The target is the lysine N-acyltransferase MbtK from Actinomycetes, whose residues appear below without a prefix: MTEATSVDPPDLLRRCATPERDGLPGTFTLRLLDPDGDLDVLHSWMNDPEVARYWNKAWPREQIAAYLREQQLSSHSTPYVGELNGVPMSYWELYRADLDPLAQYYDAREHDAGVHLLLGPTDCRGRRLGADLLRVVSAWQLDADPLATRVIGEPDASNVRLIRVATLAGFRHVADIDLPHKRAALIIRTRDSL

The starting binder is an antibody Fv, with its heavy (H:) and light (L:) chains each numbered sequentially: VH: QVQLQQSGAELARPGASVKLSCKASGYTFRNLIIQWLKQRPGQGLEWIGAIAIIFGTTKFTQKFKDKATLTADKSSTTAYMQLSSLASEDSAVYYCARINKRYQAWSYWGQGTTLTVSS VL: QAVVTQESALTTSPGETVTLTCRSSTGAALKDGHANWVQEKPDHLFTGLIGGTKKRLPGVPARFSGSLIGDKAALIITGAQTEDEAIYFCALKYDKDSVFGGGTKLTVL

In silico complex, binder last:
Amino acid sequence: MTEATSVDPPDLLRRCATPERDGLPGTFTLRLLDPDGDLDVLHSWMNDPEVARYWNKAWPREQIAAYLREQQLSSHSTPYVGELNGVPMSYWELYRADLDPLAQYYDAREHDAGVHLLLGPTDCRGRRLGADLLRVVSAWQLDADPLATRVIGEPDASNVRLIRVATLAGFRHVADIDLPHKRAALIIRTRDSL
Amino acid sequence: QVQLQQSGAELARPGASVKLSCKASGYTFRNLIIQWLKQRPGQGLEWIGAIAIIFGTTKFTQKFKDKATLTADKSSTTAYMQLSSLASEDSAVYYCARINKRYQAWSYWGQGTTLTVSS
Amino acid sequence: QAVVTQESALTTSPGETVTLTCRSSTGAALKDGHANWVQEKPDHLFTGLIGGTKKRLPGVPARFSGSLIGDKAALIITGAQTEDEAIYFCALKYDKDSVFGGGTKLTVL
């Protein structure tokens, strides 16, 4: 067992089941966040009031820059930008939930994978697209770590839209939990639901 | 097989600068993060800082923020550490290392570079 | 600010079980997944042993195990062998930094 398996998704290049409303096939790529190169777009997304409502990082540019650099160097989390047909449209933090502070608040299992997702542009915030992307990414998280059995999410319990997206992606809402700064819905996708 | 190959021993005078290197080979990770550490004789390891080679993102402990500069060459997958304003307390063996994110373990180490600062 | 404390030296015999410990100077409870163990053999040969407090790396002999004992991280060598004579470093994660201990010199006689 080597570091190679613990590992970046260099290309989740697949023909997404794109929203048929546009009629175009989509190619989704998940690439590493470039803290400098992606700063403008991430600053714009995080300061959008609909995004900030739950992401809670409507911060000045320099504070977001510092946050992105910190995410790049994290020991248990990896930040990615999701691109649809080469155009940035989502931001992802893929992490070890069992090594995250979250683990103190639920019945964590060793190697639990974790996911945070932000859809950036307004017309990319559809439930069907979000569900398709979350399904693909969470399936990849389980494929990338053979020791992982589950993918964990913890959206704000009032974020009914994201909870529904996760349900369409194969997650189950198993409980609400009280985190230090929010009440969260504990959502879990198991390897069996693939 | 992942390997970290460090540059050879350095002899320097007080006040000078030195640039140490750490070349990663055997496999390419897109988010290759190289850690730097200092070990003085008879003392434990001190973590200096880290660099993500692909984009040059760095962090340092407070002690080393004004002493060390980390850079990288993405095409050769090489990390560099420049130490400035050298003093006798900078004499040490310097290591580069990697943390395996799956196991949260310090799994790969360079062979170390000995720096001697003599007055 | 935090200091990581380890035994400076321990002596054991082949076949014996020996426990090396590692604690924070702040006394803060250690969280699972935040302790690491590294072995140094002659000529600055460093090898990772344990990550995430309890997880043995591939290729590391089964006699090495990691655990938490009270407020300390522990490296347990069950059935020590002569080739286990080495210096063992612990690293503890504090926020975003790792802090290494001074190392334990293990002698196997």
């Amino acid at each position: 067992m080597t570091e190679a398996t613990s590992v970046d998704p260099p290309d989740l290049l697949r023909r997404c089941a794109t929203p048929e409303r546009d009629g175009l096939p989509g190619t989704f790529t998940l690439r590493l966040l470039d803290p400098d190169g992606d700063l403008d777009v991430l600053h714009s997304w995080m300061n959008d009031p609909e995004v900030a409502r739950y992401w809670n990082k409507a911060w000045p540019r320099e504070q977001i820059a510092a946050y992105l650099r910190e995410q790049q160097l994290s020991s248990h989390s990896t930040p990615y930008v999701g691109e649809l047909n080469g155009v940035p449209m989502s931001y992802w933090e893929l992490y070890r939930a069992d090594l995250d502070p979250l683990a103190q608040y639920y019945d964590a299992r060793e190697h639990d994978a974790g996911v945070h997702l932000l859809l950036g542009p307004t017309d990319c915030r559809g439930r069907r697209l979000g569900a398709d992307l979350l399904r693909v990414v969470s399936a990849w998280q389980l494929d990338a770590d053979p020791l992982a059995t589950r993918v964990i999410g913890e959206p704000d319990a009032s974020n009914v839209r994201l909870i529904r997206v996760a349900t369409l992606a194969g997650f189950r809402h198993v409980a609400d939990i009280d985190l230090p700064h929010k009440r969260a819905a504990l959502i879990i996708r198991t390897r069996d639901s693939l | 097989q992942v390997q970290l190959q460090q540059s050879g021993a350095e002899l320097a005078r007080p006040g000078a600068s030195v640039k140490l290197s750490c070349k990663a080979s055997g496999y390419t990770f897109r988010n290759l993060i190289i850690q730097w550490l200092k070990q003085r004789p008879g003392q434990g390891l001190e973590w200096i800082g880290a660099i993500a080679i692909i984009f040059g993102t760095t962090k340092f402990t407070q002690k080393f923020k004004d002493k060390a500069t980390l850079t990288a060459d993405k095409s050769s997958t090489t990390a560099y550490m420049q130490l400035s304003s050298l003093a006798s307390e900078d004499s040490a063996v310097y290591y580069c290392a990697r943390i395996n994110k799956r196991y949260q373990a310090w799994s790969y180490w360079g062979q170390g570079t000995t720096l001697t600062v003599s007055s | 600010q935090a200091v990581v404390t380890q035994e400076s030296a321990l002596t054991t015999s082949p076949g014996e079980t020996v426990t090396l410990t590692c604690r924070s100077s702040t006394g803060a409870a250690l969280k699972d997944g935040h302790a690491n163990w590294v072995q140094e053999k002659p000529d600055h040969l460093f090898t990772g042993l344990i990550g995430g407090t309890k997880k043995r790396l591939p290729g590391v002999p089964a006699r090495f195990s990691g655990s938490l004992i009270g407020d300390k991280a522990a490296l347990i060598i069950t059935g020590a062998q002569t080739e286990d004579e080495a210096i063992y470093f612990c690293a503890l994660k504090y926020d975003k930094d790792s802090v290494f201990g001074g190392g334990t010199k293990l002698t196997v006689l």

All structures and binding outcomes described here came from computation, and none was measured.

## Round 1: H:R30S/H:I51P

The first round made two changes to the starting design, which served as the reference. H:R30, in CDR-H1, formed a salt bridge with D11 in a target loop, while H:I51, in CDR-H2, only grazed L73.

The pair was predicted to bind far more weakly, and the reference stayed. The model could not place the variant on the target with confidence, so there were no new contacts to read. Serine cannot form a salt bridge, and proline may have distorted the backbone, but this round could not separate the two effects.

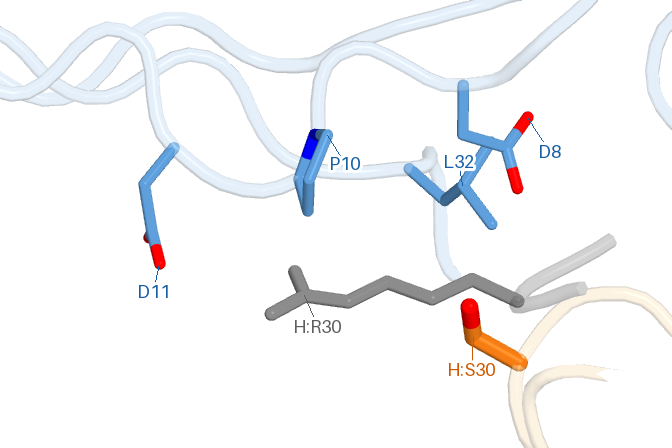
H:R30S, with the variant laid onto the earlier pose near D8, P10, D11 and L32; close-ups show the old side chain in gray, the new one in orange and target residues in blue. Each close-up shows one of several predicted models, with close polar atoms joined by dashes; the text goes by what most predictions agree on, which may be fewer bonds.

## Round 2: L:K93E

This change reversed a charge in CDR-L3, where L:K93 donated a hydrogen bond to S75 in a target loop.

The modelled interface improved, and L:K93E became part of the reference. The glutamate itself made no lasting contact with the target. Instead, H:Q104 gained a hydrogen bond to S75 and L:H34 gained one to the backbone of L99, while H:R98 lost its salt bridge with E3. Removing the lysine may have freed S75 for a better partner, which would make the benefit indirect.

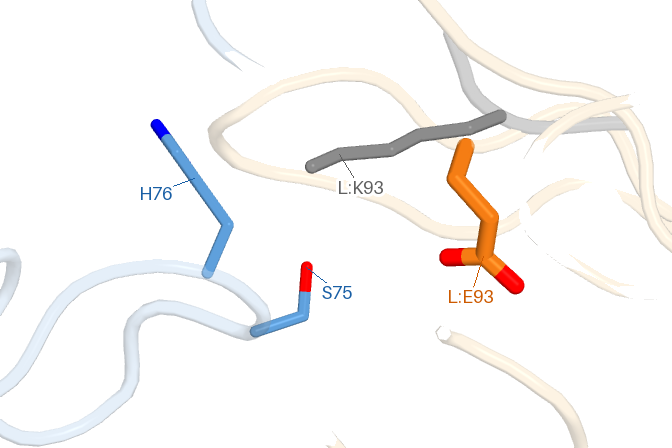
L:K93E, shown with target residues S75 and H76.

## Round 3: H:F55K/L:H34S

H:F55, in CDR-H2, lay against the target stretch of L32, L33, D34 and P35. L:H34, in CDR-L1, rested on L99 and hydrogen-bonded to its backbone.

The calculation strongly disfavored the combination. The lysine left the phenylalanine's patch and lay against Q72, and the serine had no stable contact, although H:Q104 gained packing against S75. A flexible, charged chain is probably a poor substitute for a ring on leucine and proline, and serine may be too short to reach L99. Either loss could have dominated.

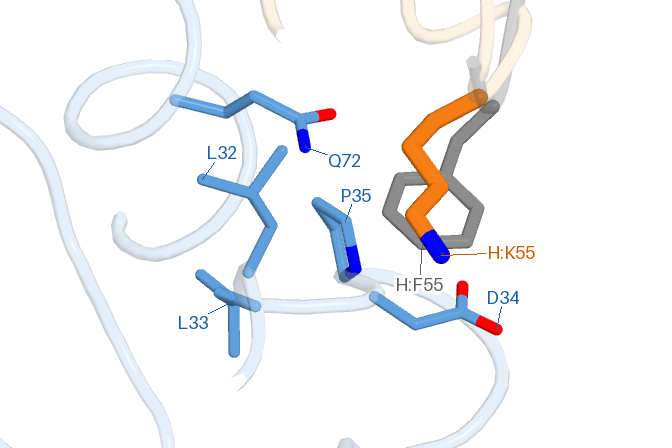
H:F55K, shown with target residues L32, L33, D34, P35 and Q72.

## Round 4: L:P58Y

Here a large aromatic residue replaced L:P58 in CDR-L2, which only brushed A4 near the target's N-terminus.

This variant was predicted to bind worse and was dropped. The tyrosine made just a glancing contact with M1. Elsewhere, L:K55 lost a salt bridge with E110, and H:F55 took over from H:A52 in packing against Q72. The proline may have helped hold CDR-L2 in a shape that let L:K55 reach its partner.

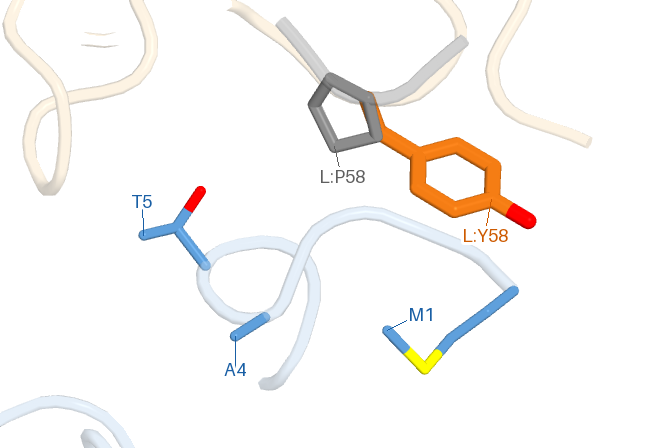
L:P58Y, shown with target residues M1, A4 and T5.

## Round 5: H:N100L

H:N100 sat in CDR-H3, in faint contact with S6, V7 and D8. The change swapped its polar amide for a hydrophobic side chain of similar size.

The modelled interface deteriorated. Leucine only skimmed V7 and D8, and a new backbone hydrogen bond from H:R102 to D8 did not rescue the design. The likely problem was that leucine gave up the ability to hydrogen-bond without finding a pocket to fill.

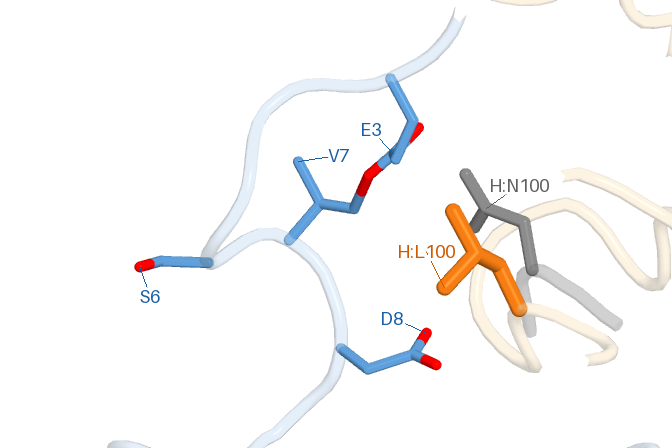
H:N100L, shown with target residues E3, S6, V7 and D8.

## Round 6: H:I99N/H:Y103I

Both changes fell in CDR-H3, where H:I99 lightly touched S75 and H:Y103 lightly touched L147.

Together they were predicted to weaken binding, so neither was kept. The asparagine had no consistent target contact, and the new isoleucine just reached R96. Such small contact differences explain little. One or both original residues may have supported the shape of the loop.

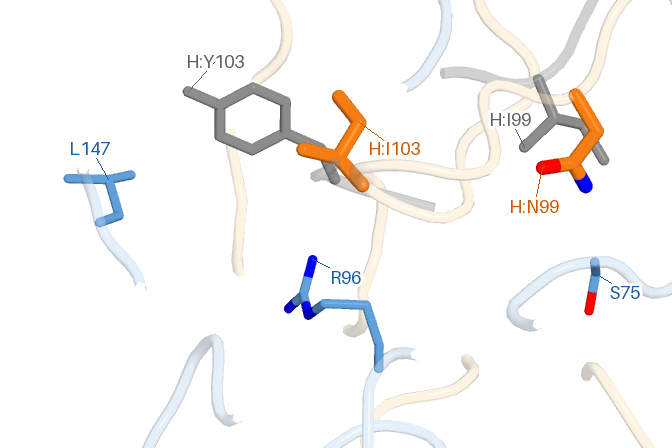
H:I99N/H:Y103I, shown with target residues S75, R96 and L147.

## Round 7: L:K96A

L:K96, in CDR-L3, had formed a salt bridge with the helix residue E70 in the starting design, but in the reference it only grazed that residue. This round trimmed it to alanine.

Predicted binding was about the same, and the reference was retained. Alanine also made marginal contact with E70, suggesting that the lysine's charge was contributing little by this stage.

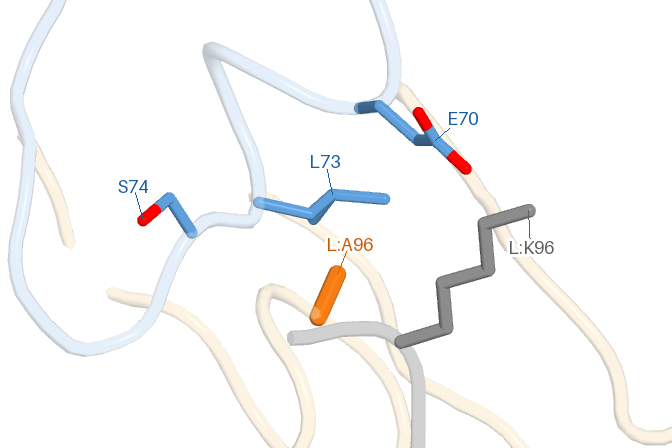
L:K96A, shown with target residues E70, L73 and S74.

## Round 8: L:L57F

This change enlarged L:L57, a CDR-L2 residue with no persistent target contact.

The calculation neither favored nor disfavored it, and it was not carried forward. Phenylalanine found no partner either. L:H34 lost both its hydrogen bond and its packing with L99, which hints that those contacts were dispensable.

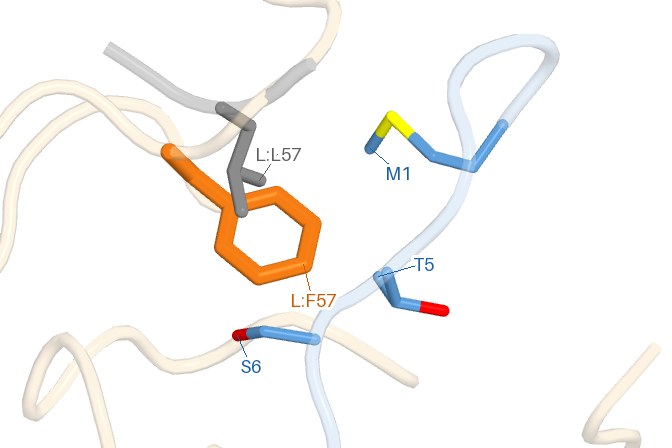
L:L57F, shown with target residues M1, T5 and S6.

## Round 9: H:Y108H/L:K55R

H:Y108, at the end of CDR-H3, was in slight contact with V7. L:K55, in CDR-L2, formed a salt bridge with E110.

The pair was predicted to bind more tightly, and both changes joined L:K93E in the reference. The histidine only brushed E3. The arginine formed a salt bridge with D98 and lay against L99 and E110, though it also came close to the positive R96. H:Q104 gained packing against S75 and H76, while L:H34 let go of L99.

Arginine's broad, flat tip can pair with a carboxylate while lying along neighboring side chains. That makes L:K55R the more plausible source of the gain, but neither change was tested alone.

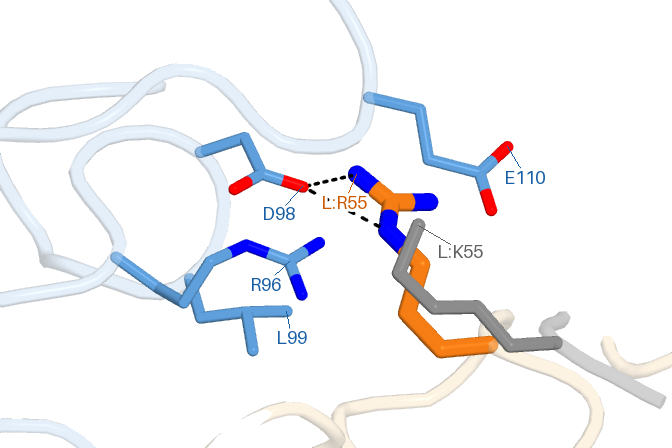
L:K55R, shown with target residues R96, D98, L99 and E110.

## Round 10: L:D32E/L:H34V

These two CDR-L1 residues were at the fringe of the interface, with L:D32 grazing the target's Q104 and L:H34 grazing S75.

The calculation disfavored the variant. Glutamate made faint contacts with P101 and Q104, and valine with L99. Neither gained a firm interaction, and the contacts offered no clear reason for the decline.

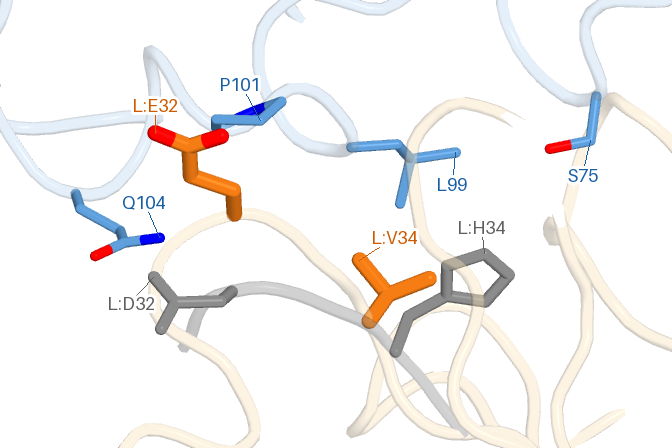
L:D32E/L:H34V, shown with target residues S75, L99, P101 and Q104.

## Round 11: H:A52L/L:D95K

H:A52, in CDR-H2, sat against Q72 in a target helix. L:D95, in CDR-L3, had no regular contact with the target.

There was little difference in predicted binding, and the reference stood. Leucine still rested on Q72, the lysine stayed out of contact, and H:V2 picked up packing against V7. There seemed to be room for more bulk beside Q72, with no evident reward for it.

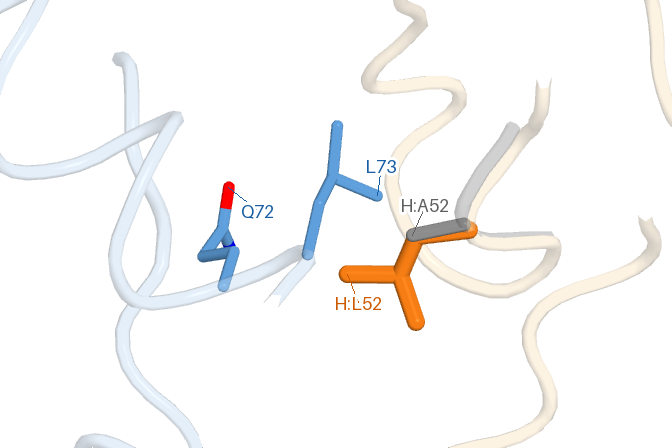
H:A52L, shown with target residues Q72 and L73.

## Round 12: L:D32E

This round tested L:D32E alone, lengthening by one carbon the acidic side chain that lightly touched the target's Q104.

The variant was predicted to bind worse. Glutamate kept that marginal contact, but the binder shifted on the target. H:T57 lost a hydrogen bond to Q72 and H:Q104 lost its packing against H76, while L:H34 settled onto L99 and L:R55 moved away from R96. Even this conservative change apparently disturbed the fit some distance away. It could also account for the decline in round 10, leaving the effect of L:H34V unknown.

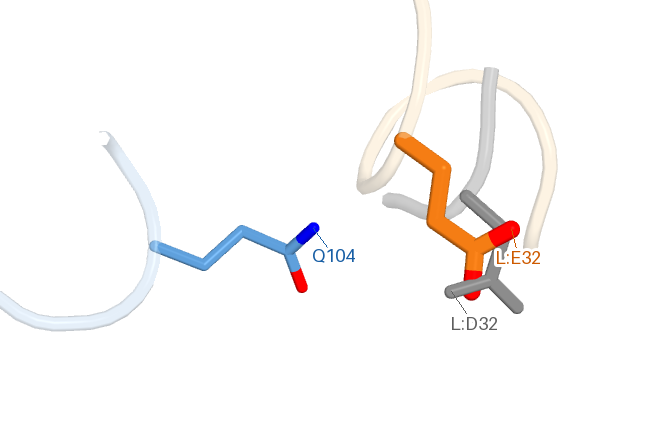
L:D32E, shown with target residue Q104.

## Round 13: H:Y27F/L:K31R

H:Y27, in CDR-H1, just reached E3. L:K31, in CDR-L1, used its backbone to hydrogen-bond to the target's Q104.

With both changes, the modelled interface deteriorated. Phenylalanine made no lasting contact, and the arginine only skimmed Q104, without the hydrogen bond. H:F55 also replaced H:N31 against L32. The lost bond may have mattered, since a new side chain can displace its own backbone, but the missing tyrosine hydroxyl could also have contributed.

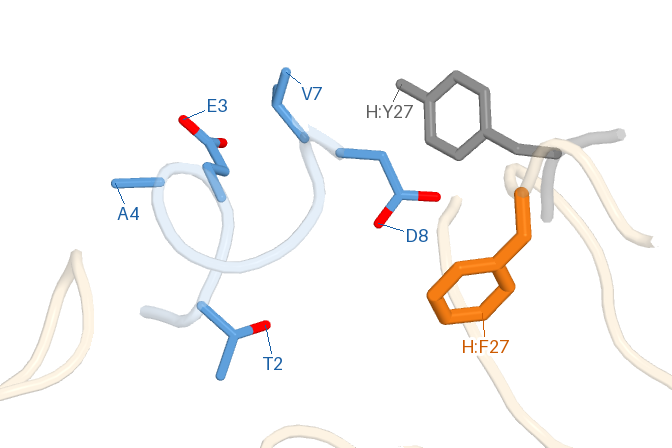
H:Y27F, shown with target residues T2, E3, A4, V7 and D8.

## Round 14: H:Q104D

The binder's H:Q104, in CDR-H3, hydrogen-bonded to S75 and nestled against S75, H76 and L99. The change made it shorter and negatively charged.

Binding was predicted to be much weaker. Aspartate kept the hydrogen bond and the contact with L99 but lost the packing against S75 and H76. L:R55 came off L99 and gained a salt bridge with E110, while L:H34 bonded to the L99 backbone and H:F55 touched L32. Those new contacts did not compensate, probably because aspartate filled the site less well and put a charge beside a hydrophobic leucine.

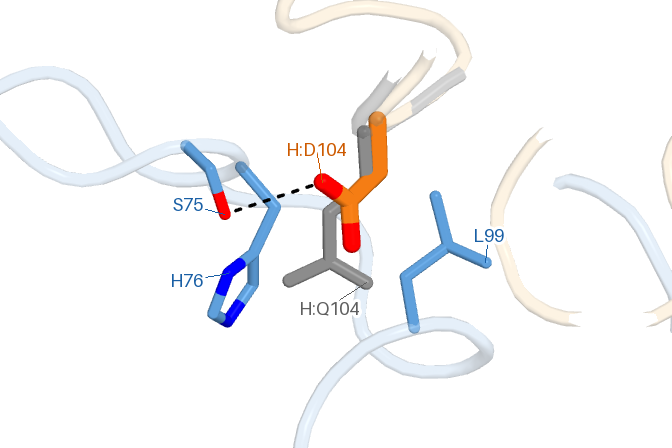
H:Q104D, shown with target residues S75, H76 and L99.

## Round 15: H:I51P

The proline from round 1 was now tried alone. H:I51, at the start of CDR-H2, had only slight contact with L73.

The calculation strongly disfavored it, and again no reliable binding arrangement emerged. Proline restricts the backbone and removes an amide hydrogen, so it probably disrupted the support for the loop carrying H:A52, H:F55 and H:T57. This change alone could explain round 1, so the cost of H:R30S remained unknown.

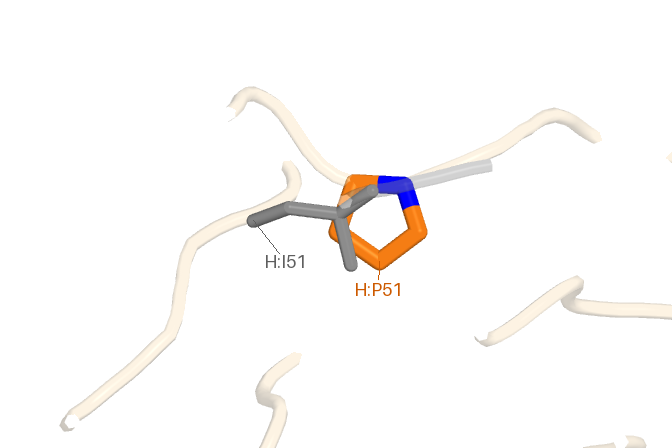
H:I51P, with the variant laid onto the earlier pose and no target residue close enough to be drawn.

## Round 16: H:N31D

H:N31, in CDR-H1, rested against L32 in a target strand. Aspartate offered nearly the same shape with a negative charge.

Predicted binding was essentially unchanged, and the change was not kept. The contact with L32 persisted, suggesting that it depended more on shape than on charge.

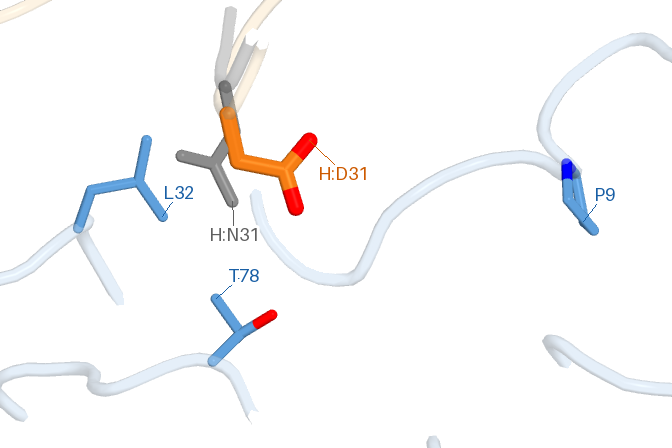
H:N31D, shown with target residues P9, L32 and T78.

## What the target wants

The best design was the reference from round 9, carrying H:Y108H/L:K55R/L:K93E. It was predicted to bind far better than the starting design, with a confidently modelled interface.

Its sequence: VH: QVQLQQSGAELARPGASVKLSCKASGYTFRNLIIQWLKQRPGQGLEWIGAIAIIFGTTKFTQKFKDKATLTADKSSTTAYMQLSSLASEDSAVYYCARINKRYQAWSHWGQGTTLTVSS VL: QAVVTQESALTTSPGETVTLTCRSSTGAALKDGHANWVQEKPDHLFTGLIGGTKRRLPGVPARFSGSLIGDKAALIITGAQTEDEAIYFCALEYDKDSVFGGGTKLTVL

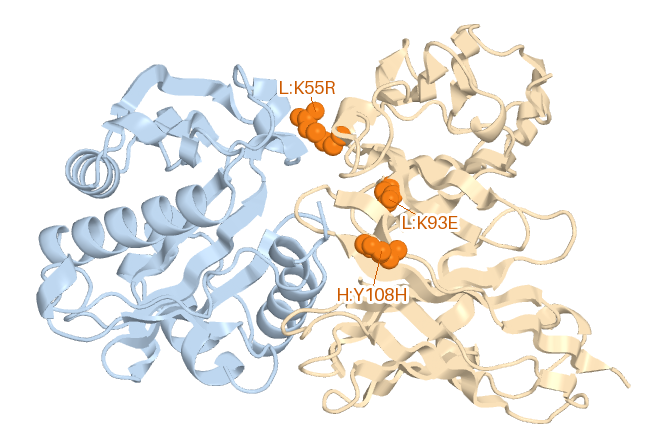
The whole final complex, with the target in pale blue, the binder in pale orange and the side chains that differ from the start as orange spheres.

The predictions favor a binder that grips the region from Q72 to S77. In the final model, H:K101 hydrogen-bonded to the backbone of Q72, S74 and S77, and H:T57 to Q72, while H:I33, H:T57 and H:K59 lay against L73. H:R102 added hydrogen bonds to R96 and A144. Of these residues, none was varied, so their importance is inferred from contacts. The evidence was firmer at H:104, where the long, neutral glutamine spanning S75, H76 and L99 was strongly preferred to aspartate.

Around that core, the calculation favored glutamate over lysine at L:93. It also supported an aromatic ring at H:55 against L33 to P35, and arginine at L:55 beside D98, L99 and E110, although both were tested only in paired changes.

The predictions argue against proline at H:51, tyrosine in place of L:P58, leucine at H:100 and glutamate at L:32. All four positions had only marginal target contact, yet changing them hurt the modelled interface, so a residue that hardly meets this target is not necessarily free to vary.